# Fitting a nanobody to a Trichomonas peptidase inhibitor

The starting design is a nanobody modelled against a phytocystatin-like peptidase inhibitor (clan IH, family I25) from Trichomonas vaginalis, with its three CDR loops lying across the target's strands and N-terminal region. All structures and outcomes here are computed, not measured.

Target: MSCCGGRCGCGGVKPANVDDEHVIQAFKDAVALANQKNGTNLEFVELITATQQVVSGFIFEGVVKTNDGDYKAKIWCKPGNTEKELQSFEKY

Starting nanobody: QVQLVESGGGLVRTGGSLRLSCAASGSILYNSLLKWYRQAPGLQREWIATIRTRRKNEYASSVEGRFTGSRENEETVYLYLNNLEPEDTAVYYCEVISSWDLRDYWGQGTQVTVSS

Computed backbone of the complex, before any changes:
């Protein structure tokens, strides 16, 4: 049963602080990975909003502003800061 | 229903001050940036301030030094407008993209009119 009584997100998804340096870095990495995958040259400008979910590591999902529009990104940060995996990257 | 509501606008003389409020229902301000915009007659809506959570707020050059934003609590953000000029006449809006659902929320605006 979910704990949607106001303090936590359903299914363990919670707000992430957009001014936390580790959260920001995850989305900078998401933009870089998207560029590699898609052959683009997007530049990270600002992390607008984000959610976090504890898994093996963290999954962050959020809206990032780039030099060419806003994108919704989902990125898995694996345990021990060893590797990040871009799960989705799409125009917002 | 989730809402953003601006208030505190009005008529003020050049050099005057106002305090605008952006009030949010629910927890949509939690961990979310709040941005202020304004739209003057005949112009496009322009960004004027970003009220951050743990970092220094950011301001457009046109208002820097005169406008100051602050978070009162998880439901209310203020924008202090000082040394107002006729060019500041506009409808002022707040915007939040919520960190709970990643949806974009806008208020309906509050009018500020600065007379000479």

Numbering is sequential along each chain, not an antibody scheme. CDR1 meets target Pro15 to Val18, CDR2 faces the acidic Asp19, Asp20 and Glu46, and CDR3 runs along the strand bearing Thr49. Substitutions are always in the binder, and each round is compared with the baseline, the best design so far.

## Round 1

What do Thr50Arg, Arg54Gln and Trp100His do together? Thr50 grazes target Glu46, Arg54 forms a salt bridge with Asp20, and Trp100 rests against Arg7, Cys8, Gly9 and Pro15.

Result: The predicted loss is large, with no reliable pose. Shrinking the tryptophan or crowding position 50 could be responsible, but the effects cannot be separated.

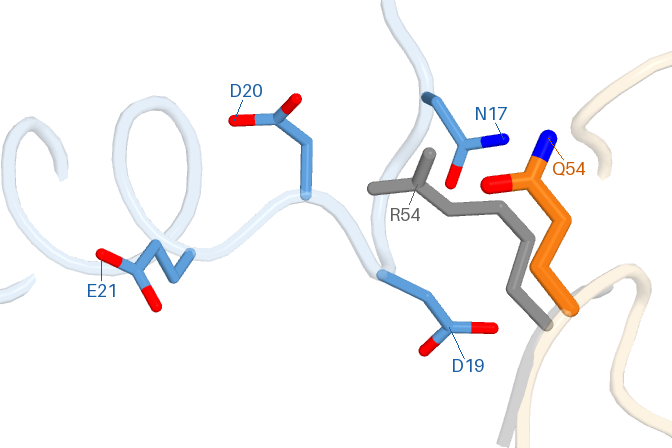
Arg54Gln laid onto the earlier pose near Asp19 and Asp20, with the old side chain gray, the new one orange and target residues blue. Here and below, any dashes link polar atoms that lie close in one sampled model; only those that persist from model to model count as bonds in the text.

## Round 2

How does the design take Tyr30Ser, Ser99Thr and Asp104Thr? Tyr30 and Ser99 both touch target Pro15, Ser99 hydrogen-bonds to Thr49 through the backbone, and Asp104 brushes Tyr92.

Result: The set is predicted to be severely damaging, and the complex becomes uncertain. Losing an aromatic ring against proline is one possible cause.

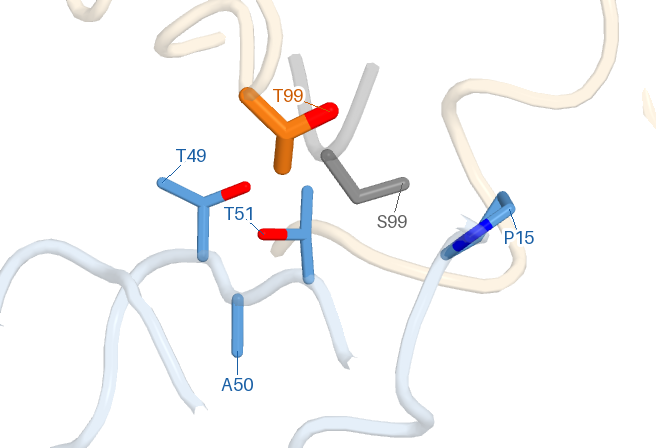
Ser99Thr beside target Pro15, Thr49 and Thr51.

## Round 3

Ser32 in CDR1 only just reaches target Thr49. What follows from Ser32Asn?

Result: Computed binding goes up, and Asn32 joins the baseline. Its longer amide side chain hydrogen-bonds to Thr49, while binder Asn31 gains a backbone bond with Val18. These gains apparently outweigh the loss of binder Ser98's bond to Thr49 and some Asn31 packing.

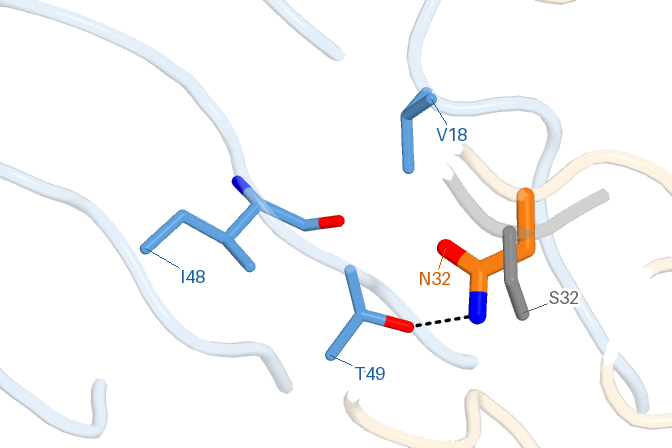
Ser32Asn near target Val18, Ile48 and Thr49.

## Round 4

Ser99 in CDR3 sits against target Pro15 and bonds to Thr49. What about Ser99Gln alone?

Result: The substitution is predicted to be advantageous and is kept. Gln99 retains the backbone bond and trades Pro15 for Thr51, while binder Leu102 picks up Val63. A closer fit along the target's strands may explain the gain.

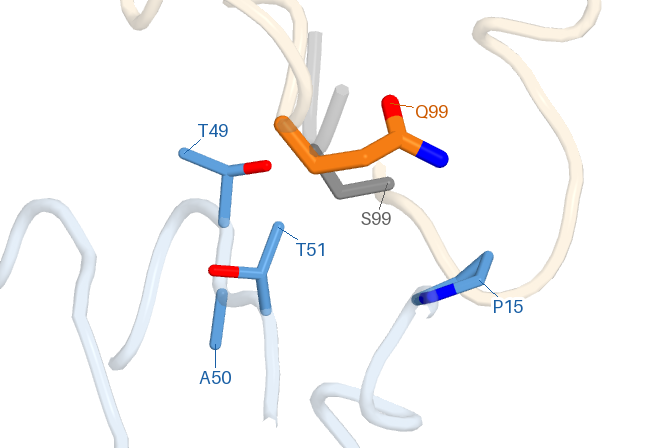
Ser99Gln among target Pro15, Thr49, Ala50 and Thr51.

## Round 5

Arg54 in CDR2 contacts target Asn17, makes a backbone bond with Asp19 and pairs with Asp20. How does Arg54Thr fare?

Result: It is predicted to be tolerated, without advantage, so Arg54 stays. Thr54 keeps only the backbone bond, and neighbouring Arg55 gains bonds to Asp19. The salt bridge appears dispensable.

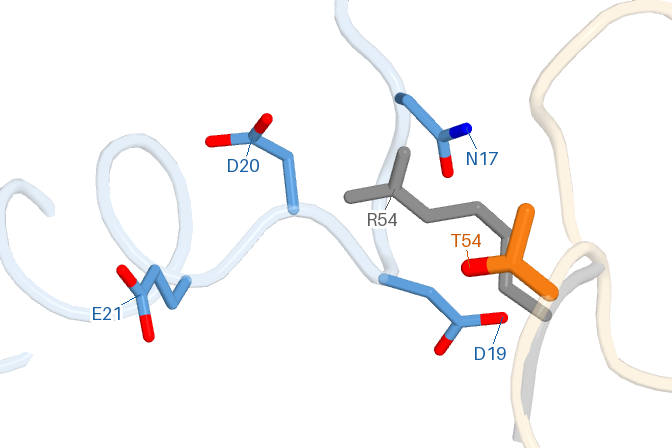
Arg54Thr beside target Asn17, Asp19 and Asp20.

## Round 6

What if the same arginine, facing target Asp19 and Asp20, undergoes Arg54Gly?

Result: Computed binding drops sharply, and no dependable pose emerges. Since threonine suffices, lost charge is an unlikely explanation. Glycine may loosen the backbone that holds Asp19.

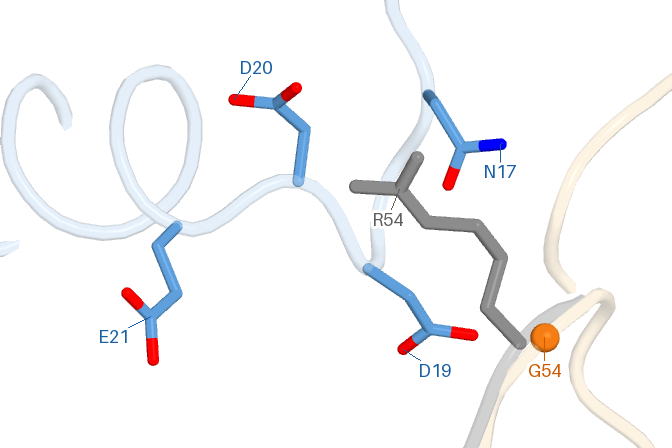
Arg54Gly laid onto the earlier pose near target Asp19 and Asp20.

## Round 7

Asn31 in CDR1 lies against target Asn17, hydrogen-bonds to it and pairs backbones with Val18. What does Asn31Ser do?

Result: The variant is a much poorer predicted binder, with no clear placement. Serine is also polar, but may be too short to sit against Asn17.

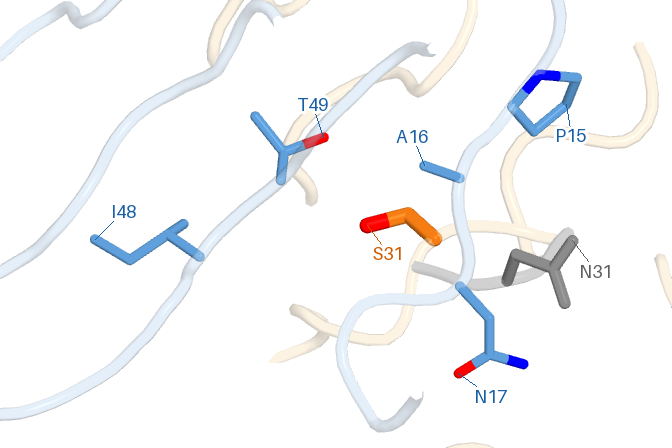
Asn31Ser laid onto the earlier pose near target Pro15, Ala16 and Asn17.

## Round 8

Ile97 in CDR3 nestles among target Ile48, Thr49, Val63 and Tyr92, with a backbone bond to Thr49. What is the effect of Ile97Ala?

Result: It is predicted to impair binding greatly, leaving the pose unresolved. A methyl group probably cannot cover this largely hydrophobic patch.

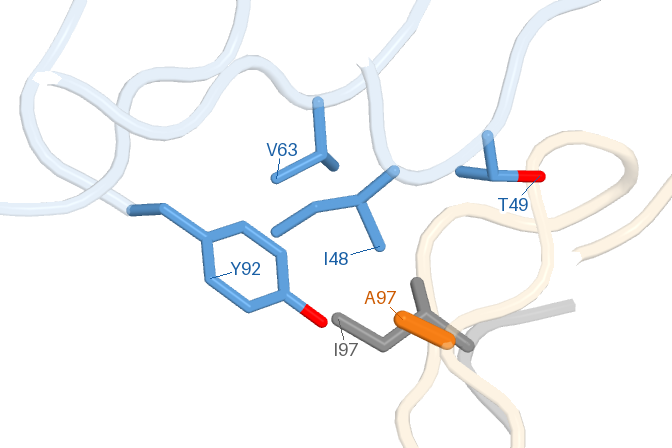
Ile97Ala laid onto the earlier pose by target Ile48, Val63 and Tyr92.

## Round 9

Leu33 in CDR1 covers target Val18, Glu46 and Ile48. How does Leu33Asn compare?

Result: A large predicted loss follows, without a credible complex. Asparagine is close to leucine in size, so the likely problem is a polar amide against valine and isoleucine.

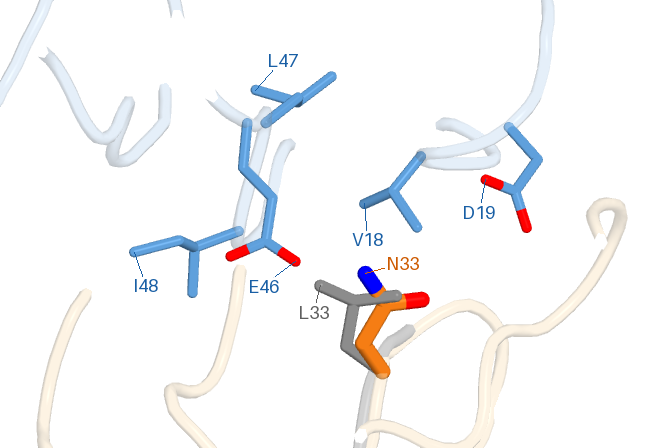
Leu33Asn laid onto the earlier pose by target Val18, Glu46 and Ile48.

## Round 10

Arg103 in CDR3 makes only glancing contact with target Tyr92. What changes with Arg103Phe?

Result: Computed binding holds level, and the baseline stands. The ring makes no more of Tyr92 than arginine does, suggesting a peripheral position. Elsewhere, binder Glu74 pairs with Arg7 and binder Ile97 leaves Val63.

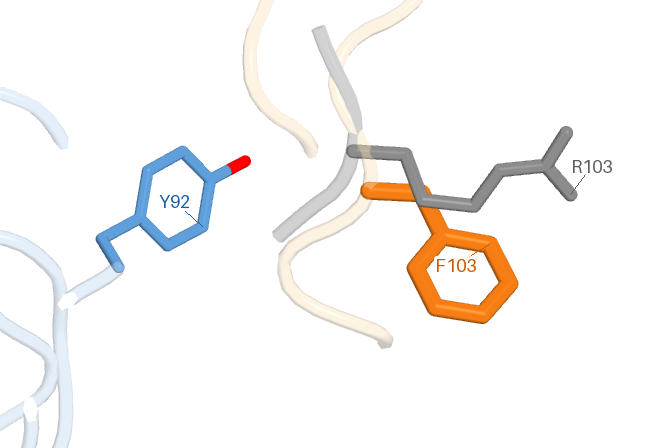
Arg103Phe next to target Tyr92.

## Round 11

What does Ile97Trp do where isoleucine meets target Ile48, Thr49, Val63 and Tyr92?

Result: It is predicted to be highly damaging, and the model finds no convincing pose. Taken with alanine, this suggests a site of limited size that an indole overfills.

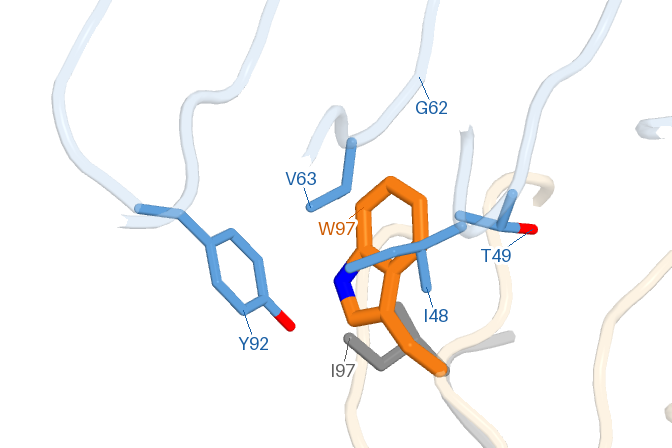
Ile97Trp laid onto the earlier pose by target Ile48, Val63 and Tyr92.

## Round 12

How do Arg54Thr, Gln99His and Leu102Phe combine? Arg54 pairs with target Asp20, Gln99 touches Thr51, and Leu102 contacts Glu61, Val63 and Lys72.

Result: The combination is predicted to improve binding, and all three substitutions carry forward. Phe102 extends leucine's footprint to Thr49 and Gly62, His99 returns to Pro15, and the backbone bonds at all three positions persist. Arg54Thr is neutral alone, so the CDR3 pair plausibly contributes, though neither member is isolated.

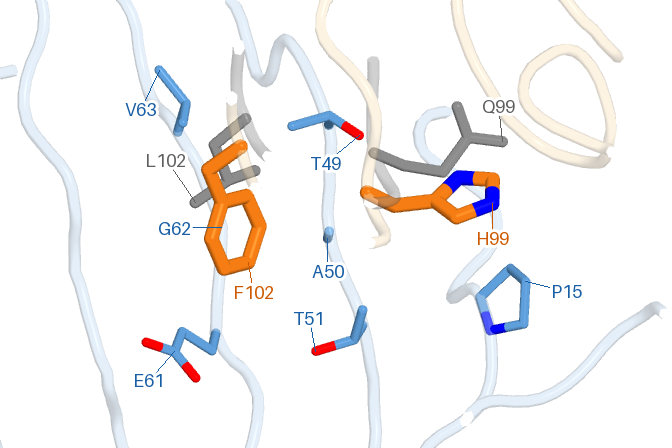
Leu102Phe and Gln99His near target Pro15, Thr49, Glu61 and Val63.

## Round 13

What comes of Asn31Gln, Arg55Val and Glu58Lys? Asn31 hydrogen-bonds to target Asn17, Arg55 contacts Asp19, and Glu58 lies near the like-charged Glu46.

Result: The set is predicted to be tolerated but no better, and is not adopted. Gln31 loses the Asn17 bond yet keeps its packing and its backbone pairing with Val18. Val55 touches Asp19 without the backbone bond, and Lys58 finds no stable partner. Relief of repulsion could be masking small losses.

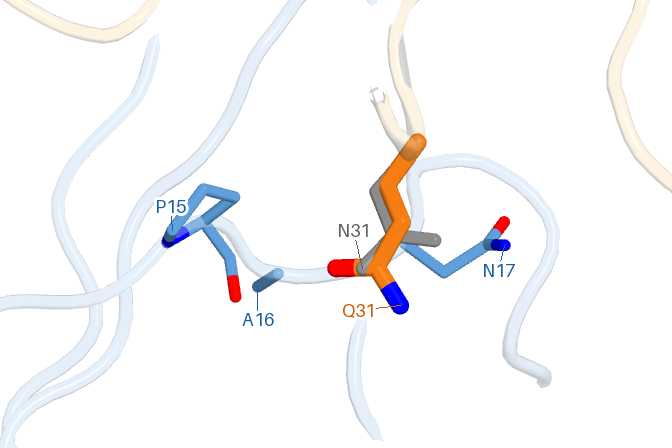
Asn31Gln beside target Pro15, Ala16 and Asn17.

## Round 14

Phe102 spreads over target Thr49, Glu61, Gly62, Val63 and Lys72. What happens with Phe102Val?

Result: Computed binding goes down steeply. Val102 contacts Val63, Lys72 and Tyr92 and keeps the backbone bond to Tyr92, but misses Thr49, Glu61 and Gly62. The site seems to need reach as well as hydrophobicity.

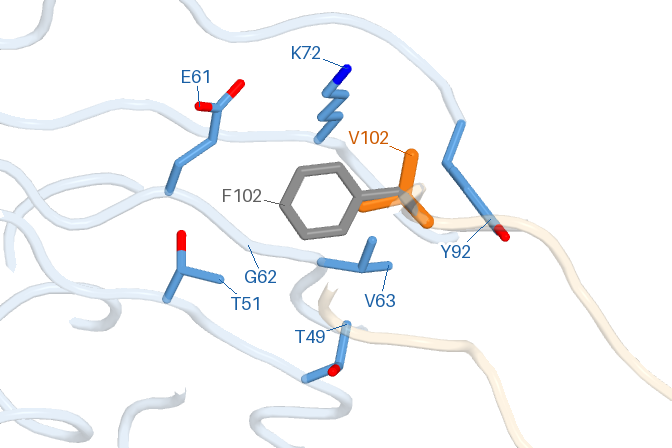
Phe102Val near target Thr49, Glu61, Gly62, Val63 and Lys72.

## Round 15

What is the joint effect of Arg52Asn, His99Ile and Trp100Thr? Arg52 forms salt bridges with target Asp19 and Glu46, His99 meets Pro15 and Thr49, and Trp100 covers Arg7 to Gly9 and Pro15.

Result: This is a far poorer predicted binder, with no trustworthy pose. Losing either the charge or the indole could matter, and isoleucine cannot be ruled out.

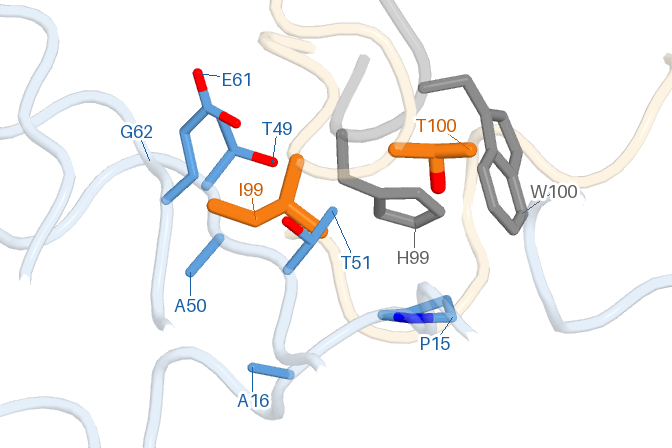
His99Ile and Trp100Thr laid onto the earlier pose near target Pro15 and Thr49.

## Round 16

Arg55 leans on target Asp19 and shares a backbone bond with it. How does Arg55Ile perform?

Result: There is no appreciable predicted gain or loss, so Arg55 remains. Ile55 keeps the packing without the bond, and binder Ser27 touches Gly6. Positive charge seems optional here.

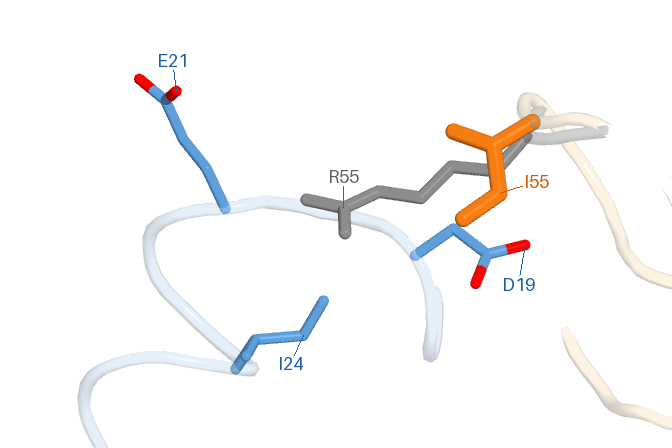
Arg55Ile near target Asp19, Glu21 and Ile24.

## What the target wants

The best design comes from round 12. It differs from the start by Ser32Asn, Arg54Thr, Ser99His and Leu102Phe, and is a far better predicted binder with a confidently modelled interface.

Final nanobody: QVQLVESGGGLVRTGGSLRLSCAASGSILYNNLLKWYRQAPGLQREWIATIRTTRKNEYASSVEGRFTGSRENEETVYLYLNNLEPEDTAVYYCEVISHWDFRDYWGQGTQVTVSS

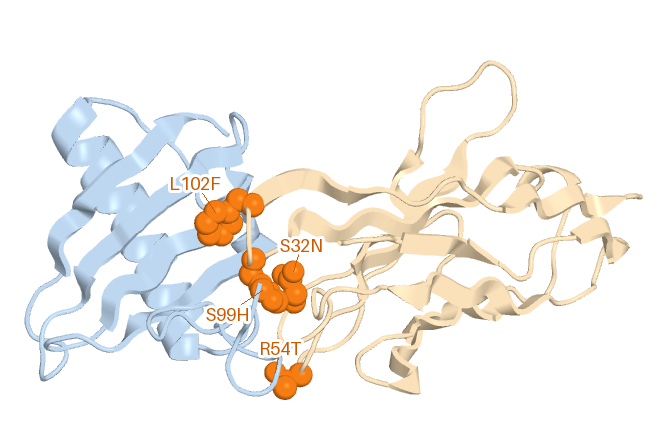
The final complex, with the target pale blue, the binder pale orange and side chains that differ from the start as orange spheres.

The predictions favor well-sized hydrophobic side chains on the target's strands: leucine at binder position 33, isoleucine at 97 and a large residue such as phenylalanine at 102. They also favor Asn32 bonding to target Thr49, an amide at 31 against Asn17, and glutamine or histidine at 99.

Binder Tyr30 and Trp100 on target Pro15, and Arg52 between Asp19 and Glu46, are prudent to keep, although each is changed only alongside other substitutions. Binder positions 54, 55 and 103 appear not to need their charge.

The changes to avoid, by these predictions, are serine at 31, a polar residue like asparagine at 33, glycine at 54, a much smaller or larger side chain at 97, and a short one at 102.